Q: The target is a bacterial molybdenum cofactor carrier: MQPVLKNLVSRIVSGGQTGADRAALDWAIRNDVPHGGWCPRGRKAEDGVLPAKYKLRETESKDYRQRTRQNVIDSDGTLVLNLGALDGGTLKTVSLAEQLGKPHLVLQLDSGISDEDVLHVLAWLRRESISILNVAGPRESKRLGIYSLTNELLDRVAKPAHYQPTEEKIEVGRAGRPPEIGTYTPPVSYQARKRKPSNSSS

The starting nanobody is: EVQLVESGGGLVQPGGSLTLSCAASGFSVSDYIMAWYRQAPGKKRELVAGVVDPENRVYMDSVKGRFTISRDNAKNSVYLQMNSLRAEDTAVYYCAALDPEDTKAVYWGQGTLVTVSS

Backbone model:
């Protein structure tokens, strides 16, 4: 049985920095997903020289911004996982994706990973036909815990099939009835979210 | 004339099973992320399960292994099979169609009540 992310993407790339970048590469290695990407000349990261197990190409410059740009260019889309304010190198990655017209998705994870976040990633990967996924986010020293959250998100995106039976037609039992008084809360109209009750005239 | 119509709610004993159905008209369920939400009295509404496509389904932690979302494109319907029901599953259940681009709900059903009680 293959993880769903492995079926949706052919490669995960990052810049190799601690935090989100490193989690994505480590996750890919553990799950036998091809990995790659660009790192600065000298293979630098905040925790030292990147080990050879990370199959990253070096840019001509030691400037982190050159390898960030190259990773956006050489991928089909960028998944940005963020904690706290969107700033620094993480904001630069988002700005580059926008300037270059490349697909990107930003998840704000201060409250943890919601099931809507997982659905969002799955739908985004499918809609944008992402084959080479760039993963970005802050370095670990700047946003402690981002490594673990990145690993958790990729695990949850990759493994929804562990909870899925086959699609089957199911005979409907009793037809639904209006709830009894005191237990029913009618749907609330969400103008900003375009929500409509099924028995409205719209 | 867009509609989502839920059915199958009712009273069930703890440990029992129910199947919820959601019939869509005016749009194709295959064009949306289809989801079930629930809202218990005094609680905020929460995502129970969602389906992007047959291989991509999500469940809230408390229902994993017990609930199954499925979609039948030929009948333009979505189902929620609920097994091993518990008192905390008591809620009004809503079918929703979510925009694949931003996961915001576009259409909601009227809701169907599930009561799990002895």
């Amino acid at each position: 049985m293959q993880p769903v992310l492995k079926n949706l993407v052919s490669r995960i790339v990052s810049g190799g920095q601690t935090g989100a970048d490193r989690a994505a590469l480590d996750w890919a290695i553990r799950n036998d997903v091809p990995h790659g990407g660009w790192c600065p000349r000298g293979r630098k990261a905040e925790d030292g020289v990147l080990p050879a197990k990370y199959k990253l190409r070096e840019t001509e410059s030691k400037d982190y911004r050159q390898r960030t740009r190259q990773n956006v260019i050489d991928s089909d889309g960028t998944l940005v996982l963020n904690l706290g304010a969107l700033d620094g190198g993480t904001l630069k990655t988002v700005s580059l994706a926008e300037q270059l017209g490349k697909p990107h998705l930003v998840l704000q994870l201060d409250s943890g990973i919601s099931d809507e976040d997982v659905l969002h990633v799955l739908a985004w990967l499918r809609r944008e036909s992402i084959s080479i996924l760039n993963v970005a986010g802050p370095r670990e020293s700047k946003r402690l815990g981002i490594y673990s959250l990145t690993n958790e998100l990729l695990d949850r995106v990759a493994k929804p099939a562990h909870y899925q039976p086959t699609e089957e037609k199911i005979e409907v039992g009793r037809a639904g009835r209006p709830p009894e008084i005191g237990t029913y809360t009618p749907p609330v109209s969400y103008q900003a979210r375009k929500r409509k009750p099924s028995n409205s005239s719209s | 004339e867009v509609q989502l119509v839920e059915s199958g709610g009712g009273l069930v004993q703890p440990g029992g099973s129910l199947t919820l159905s959601c019939a869509a008209s005016g749009f194709s369920v295959s064009d949306y992320i289809m989801a079930w939400y629930r809202q218990a009295p005094g609680k905020k509404r929460e995502l129970v399960a969602g389906v992007v496509d047959p291989e991509n389904r999500v469940y809230m932690d408390s229902v994993k292994g017990r609930f199954t979302i499925s979609r039948d494109n030929a009948k333009n319907s979505v189902y929620l099979q609920m097994n091993s029901l518990r008192a905390e599953d008591t809620a009004v259940y809503y079918c929703a169609a979510l925009d694949p681009e931003d996961t915001k709900a576009v259409y909601w059903g009227q809701g169907t009540l599930v009561t799990v009680s002895s």

How does it sit?

A: All structures and outcomes here are computed, not measured. Numbering is sequential along each chain, and any residue mentioned from 115 upward is the target's. The binder's I33, L47, V52 and V58 cover a helical stretch from D115 to A123. D53 forms a salt bridge with R126, while CDR3 meets H120 and R127.

Q: What does I33->Y + V58->I do, in CDR1 and CDR2?

A: It underperforms the start in silico. I33 and V58 both rest against target L119, and the variant has no reliable placement. Larger side chains may crowd the helix.

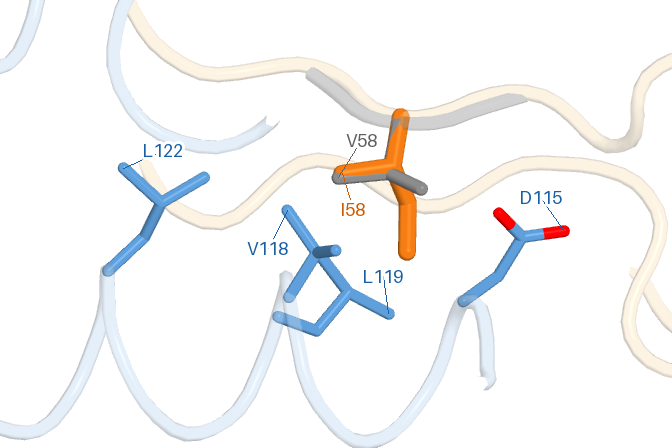
V58->I overlaid on the earlier pose near target D115, V118, L119 and L122, with the old side chain gray, the new orange and target residues blue. Dashes in these pictures mark polar contacts in a single prediction; the text follows the consensus of the predictions, so the two can differ.

Q: And T103->I + V106->A, in CDR3?

A: This comes out far ahead in the prediction and becomes the best design so far. I103 keeps threonine's contact with target H120 and adds E116, plausibly by offering more nonpolar surface. The pose shifts, bringing A106 against R195 and Y107 against R193, so neither substitution earns sole credit.

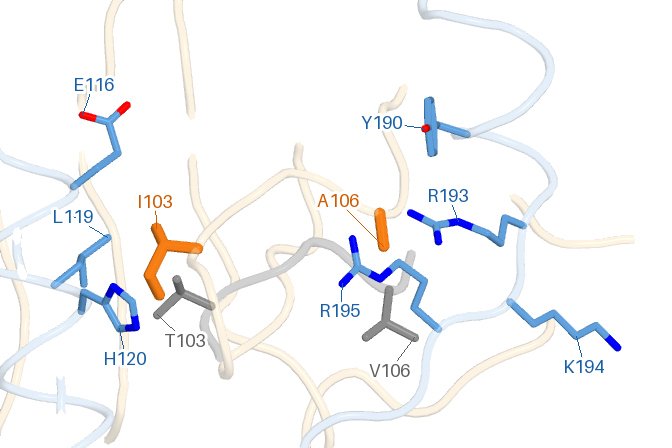
T103->I + V106->A with target E116, H120, R193 and R195.

Q: What about D99->S + K104->N in the same loop?

A: It is predicted to be very damaging. D99 only grazes target R195 to P197, and K104 has no steady partner, so contacts don't explain why the pose becomes uncertain.

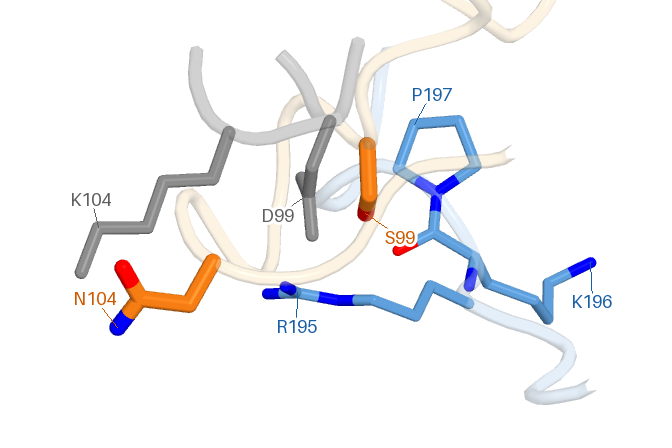
D99->S + K104->N overlaid on the earlier pose near target R195, K196 and P197.

Q: How does E55->L + I103->H fare, in CDR2 and CDR3?

A: It falls far behind in the prediction, with no dependable pose. E55 hardly reaches target H162, but I103 lies against E116 and H120, where a polar ring may fit poorly.

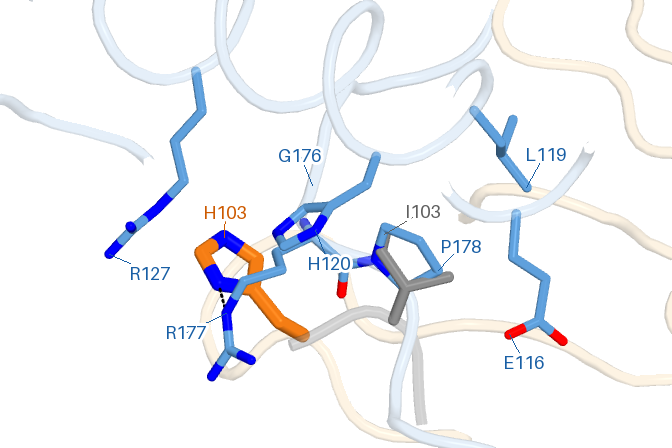
I103->H with target E116, L119 and H120.

Q: And V52->M + E101->T, in those same loops?

A: A much weaker binder is expected, and its placement is unclear. Methionine may overfill valine's space against target L122, A123 and R126, while threonine may be too short for E101's hydrogen bond to S198.

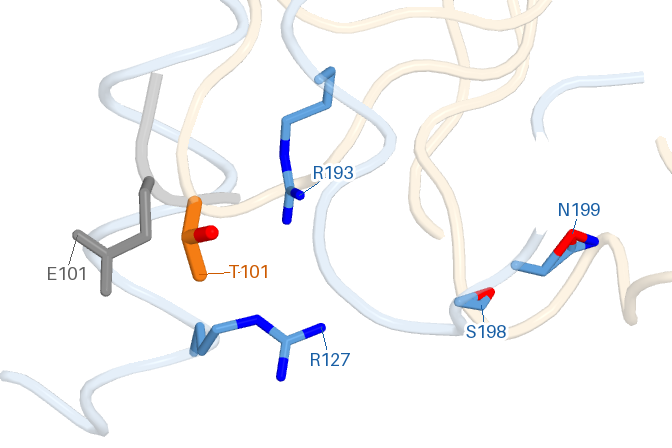
E101->T with target R127, R193 and S198.

Q: What happens with D31->L + D53->E, in CDR1 and CDR2?

A: The pair is predicted to be harmful. Position 31 has no steady contact either way. In a shifted pose, E53 trades the salt bridge with target R126 for a backbone hydrogen bond, suggesting that length matters as well as charge.

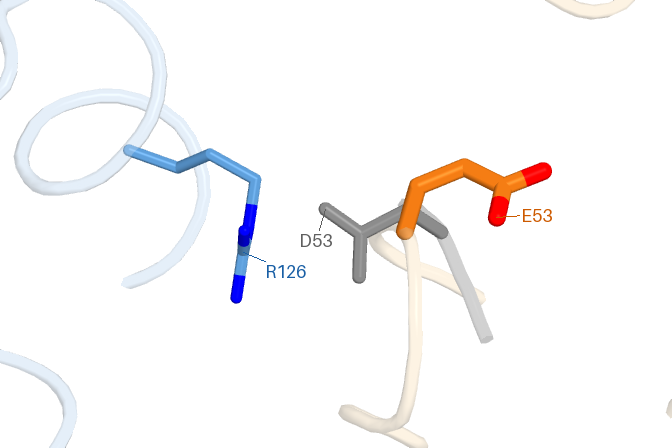
D53->E with target R126.

Q: And E101->D + D102->T, in CDR3?

A: It outperforms the best design so far in silico and replaces it. D101 keeps the backbone hydrogen bond to target H120 and gains packing and a salt bridge with R127. Position 102 only brushes H120 before and after, though it loses a charge. Either change could contribute.

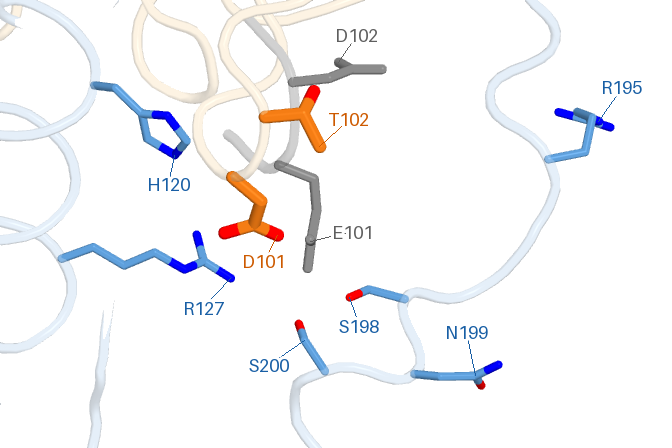
E101->D + D102->T with target H120 and R127.

Q: What of T102->D + A105->L, also in CDR3?

A: That is predicted to be very harmful, and no clear pose emerges. T102 scarcely meets target H120 and A105 has no regular partner, so the contacts leave this unexplained.

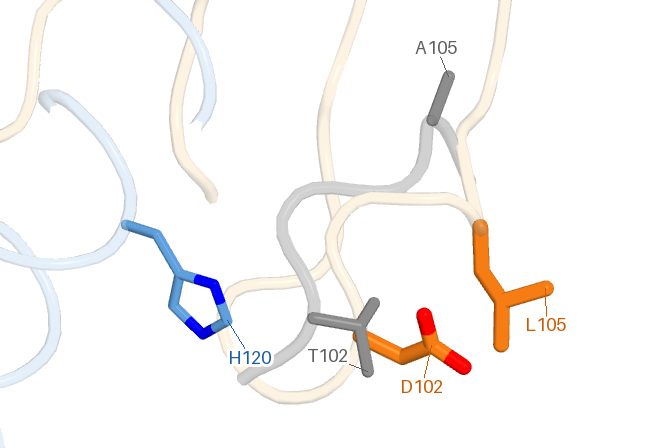
T102->D + A105->L overlaid on the earlier pose near target H120.

Q: How about P54->E + D101->E, in CDR2 and CDR3?

A: It is predicted to be tolerated, about level, and is not kept. Position 54 stays without a steady contact. E101 loses the salt bridge but still lies against target R127, and binder P100 gains a backbone hydrogen bond there, perhaps compensating.

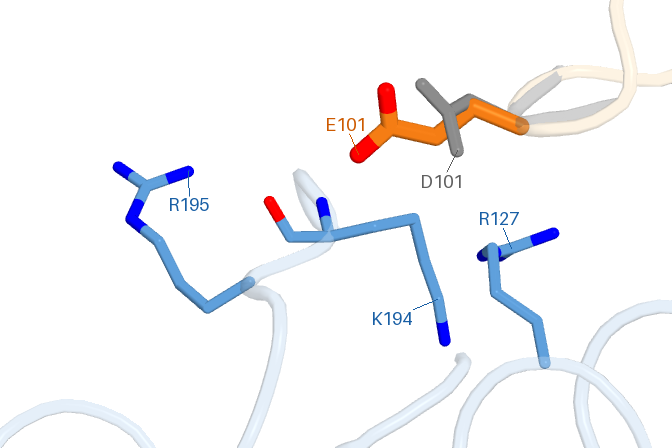
D101->E near target R127, K194 and R195, with the old binder overlaid on the new pose.

Q: And R57->T + T102->D, in CDR2 and CDR3?

A: It underperforms badly in silico. Position 57 goes from grazing target A161 to grazing P160, position 102 leaves H120, and binder I103 loses L119. Both variants restoring D102 do poorly, hinting that threonine is preferable, though neither isolates it.

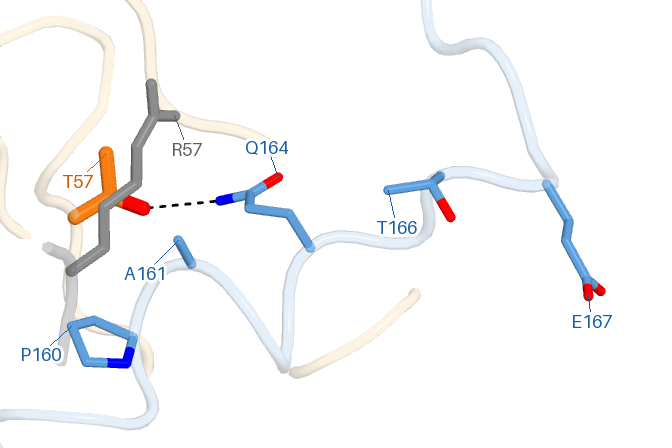
R57->T with target P160 and A161.

Q: What does D53->Y + A106->R do, in CDR2 and CDR3?

A: It is expected to be a far weaker binder, in a different pose. Uncharged tyrosine cannot keep the salt bridge and hardly contacts target R126, a likely cost. Position 106 has no steady contact in either design.

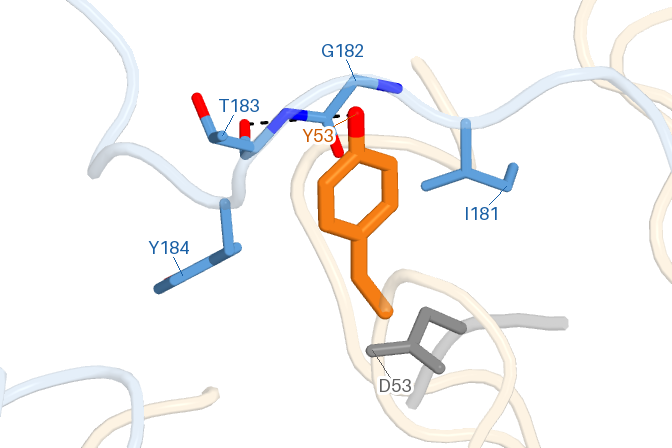
D53->Y near target I181 to Y184, with the old binder overlaid on the new pose.

Q: And I103->Y alone, in CDR3?

A: This substitution is predicted to be highly damaging. Isoleucine fits against target E116, L119 and H120; tyrosine keeps only the latter two, and the binder sits differently. The ring is probably too bulky for this spot.

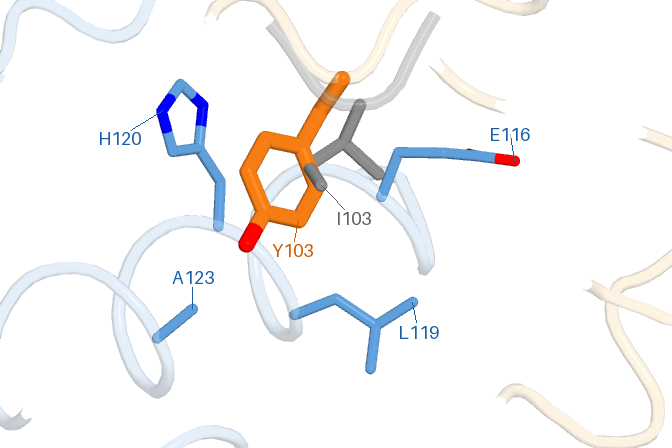
I103->Y near target E116, L119 and H120, with the old binder overlaid on the new pose.

Q: What about R57->I alone, in CDR2?

A: It is predicted to be advantageous and is carried forward. Where arginine only skims target A161, isoleucine settles against it and their backbones form a hydrogen bond, although binder I103 loses E116. A compact nonpolar side chain may let the chains draw together.

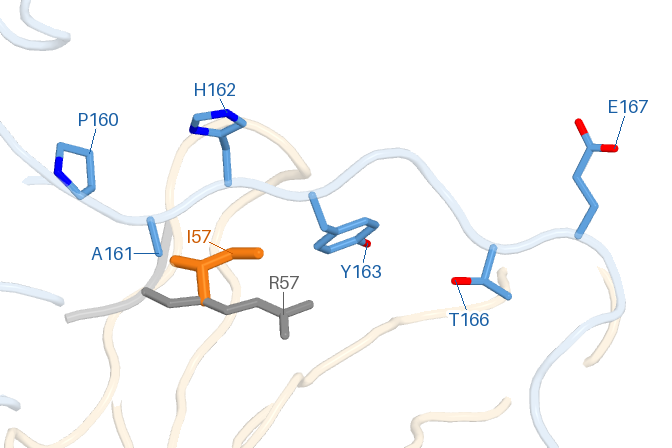
R57->I with target P160, A161, H162 and Y163.

Q: And G50->F + P54->F, both in CDR2?

A: The variant comes out far behind in the prediction and cannot be placed reliably. G50 just reaches target L119, and P54 has no steady partner. Two rings may crowd the loop, or losing glycine and proline may alter its shape.

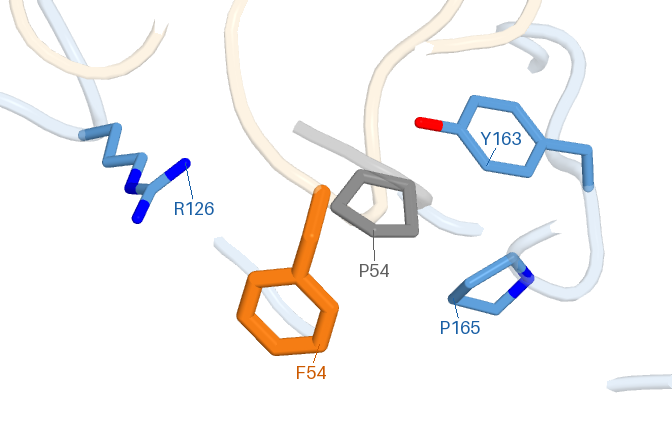
P54->F overlaid on the earlier pose near target R126, Y163 and P165.

Q: How does V52->Y + D101->G fare, in CDR2 and CDR3?

A: It underperforms heavily in silico, with an uncertain pose. Tyrosine, like methionine, may be too large for V52's place against target L122 and A123. Glycine also removes the side chain that pairs with R127.

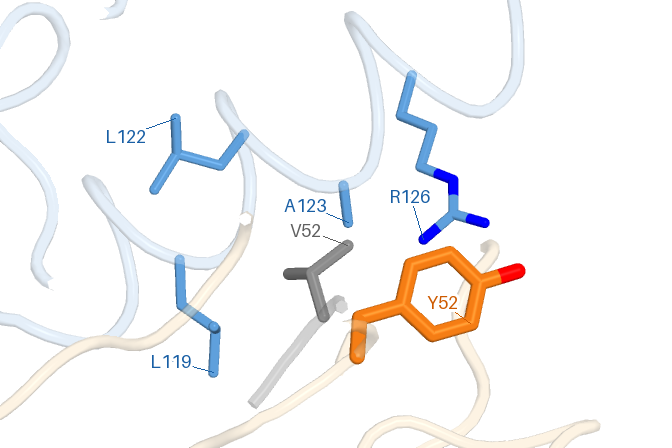
V52->Y overlaid on the earlier pose near target L122, A123 and R126.

Q: And I33->V + D101->E, in CDR1 and CDR3?

A: The pair is predicted to be helpful and gives a new best design so far. V33 keeps target L119 but releases A123, while E101 keeps H120 and R127 without the salt bridge. Binder V52 gains contact with R126, so a smaller residue 33 may let CDR2 settle, but neither substitution is isolated.

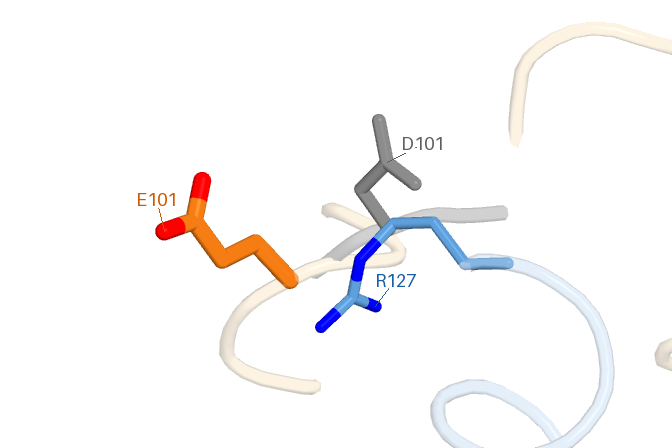
D101->E with target R127.

Q: What does P54->E do alone, in CDR2?

A: It is predicted to be harmless, with no real gain, and is not kept. Proline skims target H162 and Y163, and glutamate only H162, consistent with a peripheral position.

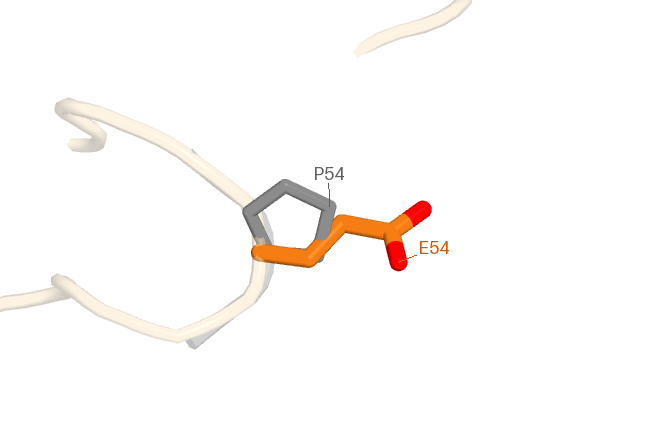
P54->E with the old binder overlaid on the new pose and no target residue close enough to draw.

Q: Which design is best overall?

A: The one carrying I33->V + R57->I + D102->T + T103->I + V106->A. It comes out far ahead of the start in the prediction, with a confidently modelled interface: EVQLVESGGGLVQPGGSLTLSCAASGFSVSDYVMAWYRQAPGKKRELVAGVVDPENIVYMDSVKGRFTISRDNAKNSVYLQMNSLRAEDTAVYYCAALDPETIKAAYWGQGTLVTVSS

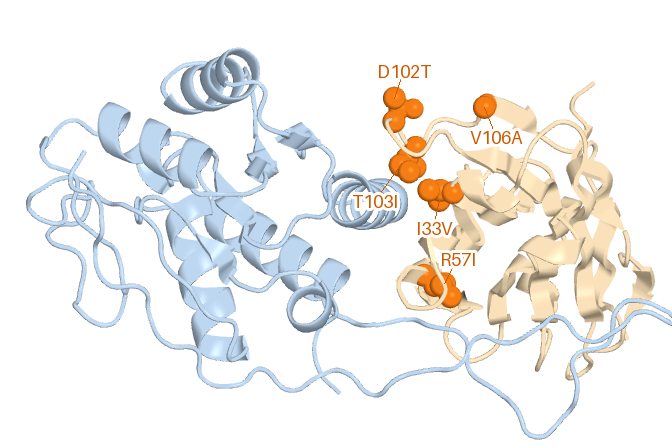
The whole final complex, with the target pale blue, the binder pale orange and side chains that differ from the start as orange spheres.

Q: What does this target want from a binder?

A: The predictions favor compact nonpolar side chains along the target's helix: V33, V58 and I103 around L119, and V52 against L122, A123 and R126. Framework residues support them, with L47 against D115 and E116, and Y37 hydrogen-bonded to E116. Beside the helix, I57 pairs its backbone with target A161.

They also favor aspartate at binder position 53 for R126, either acidic residue at 101 beside R127, and possibly neutral threonine at 102. They disfavor tyrosine at 103 and, on the less certain evidence of paired substitutions, extra bulk at 33, 50, 52 or 58 and replacement of D53.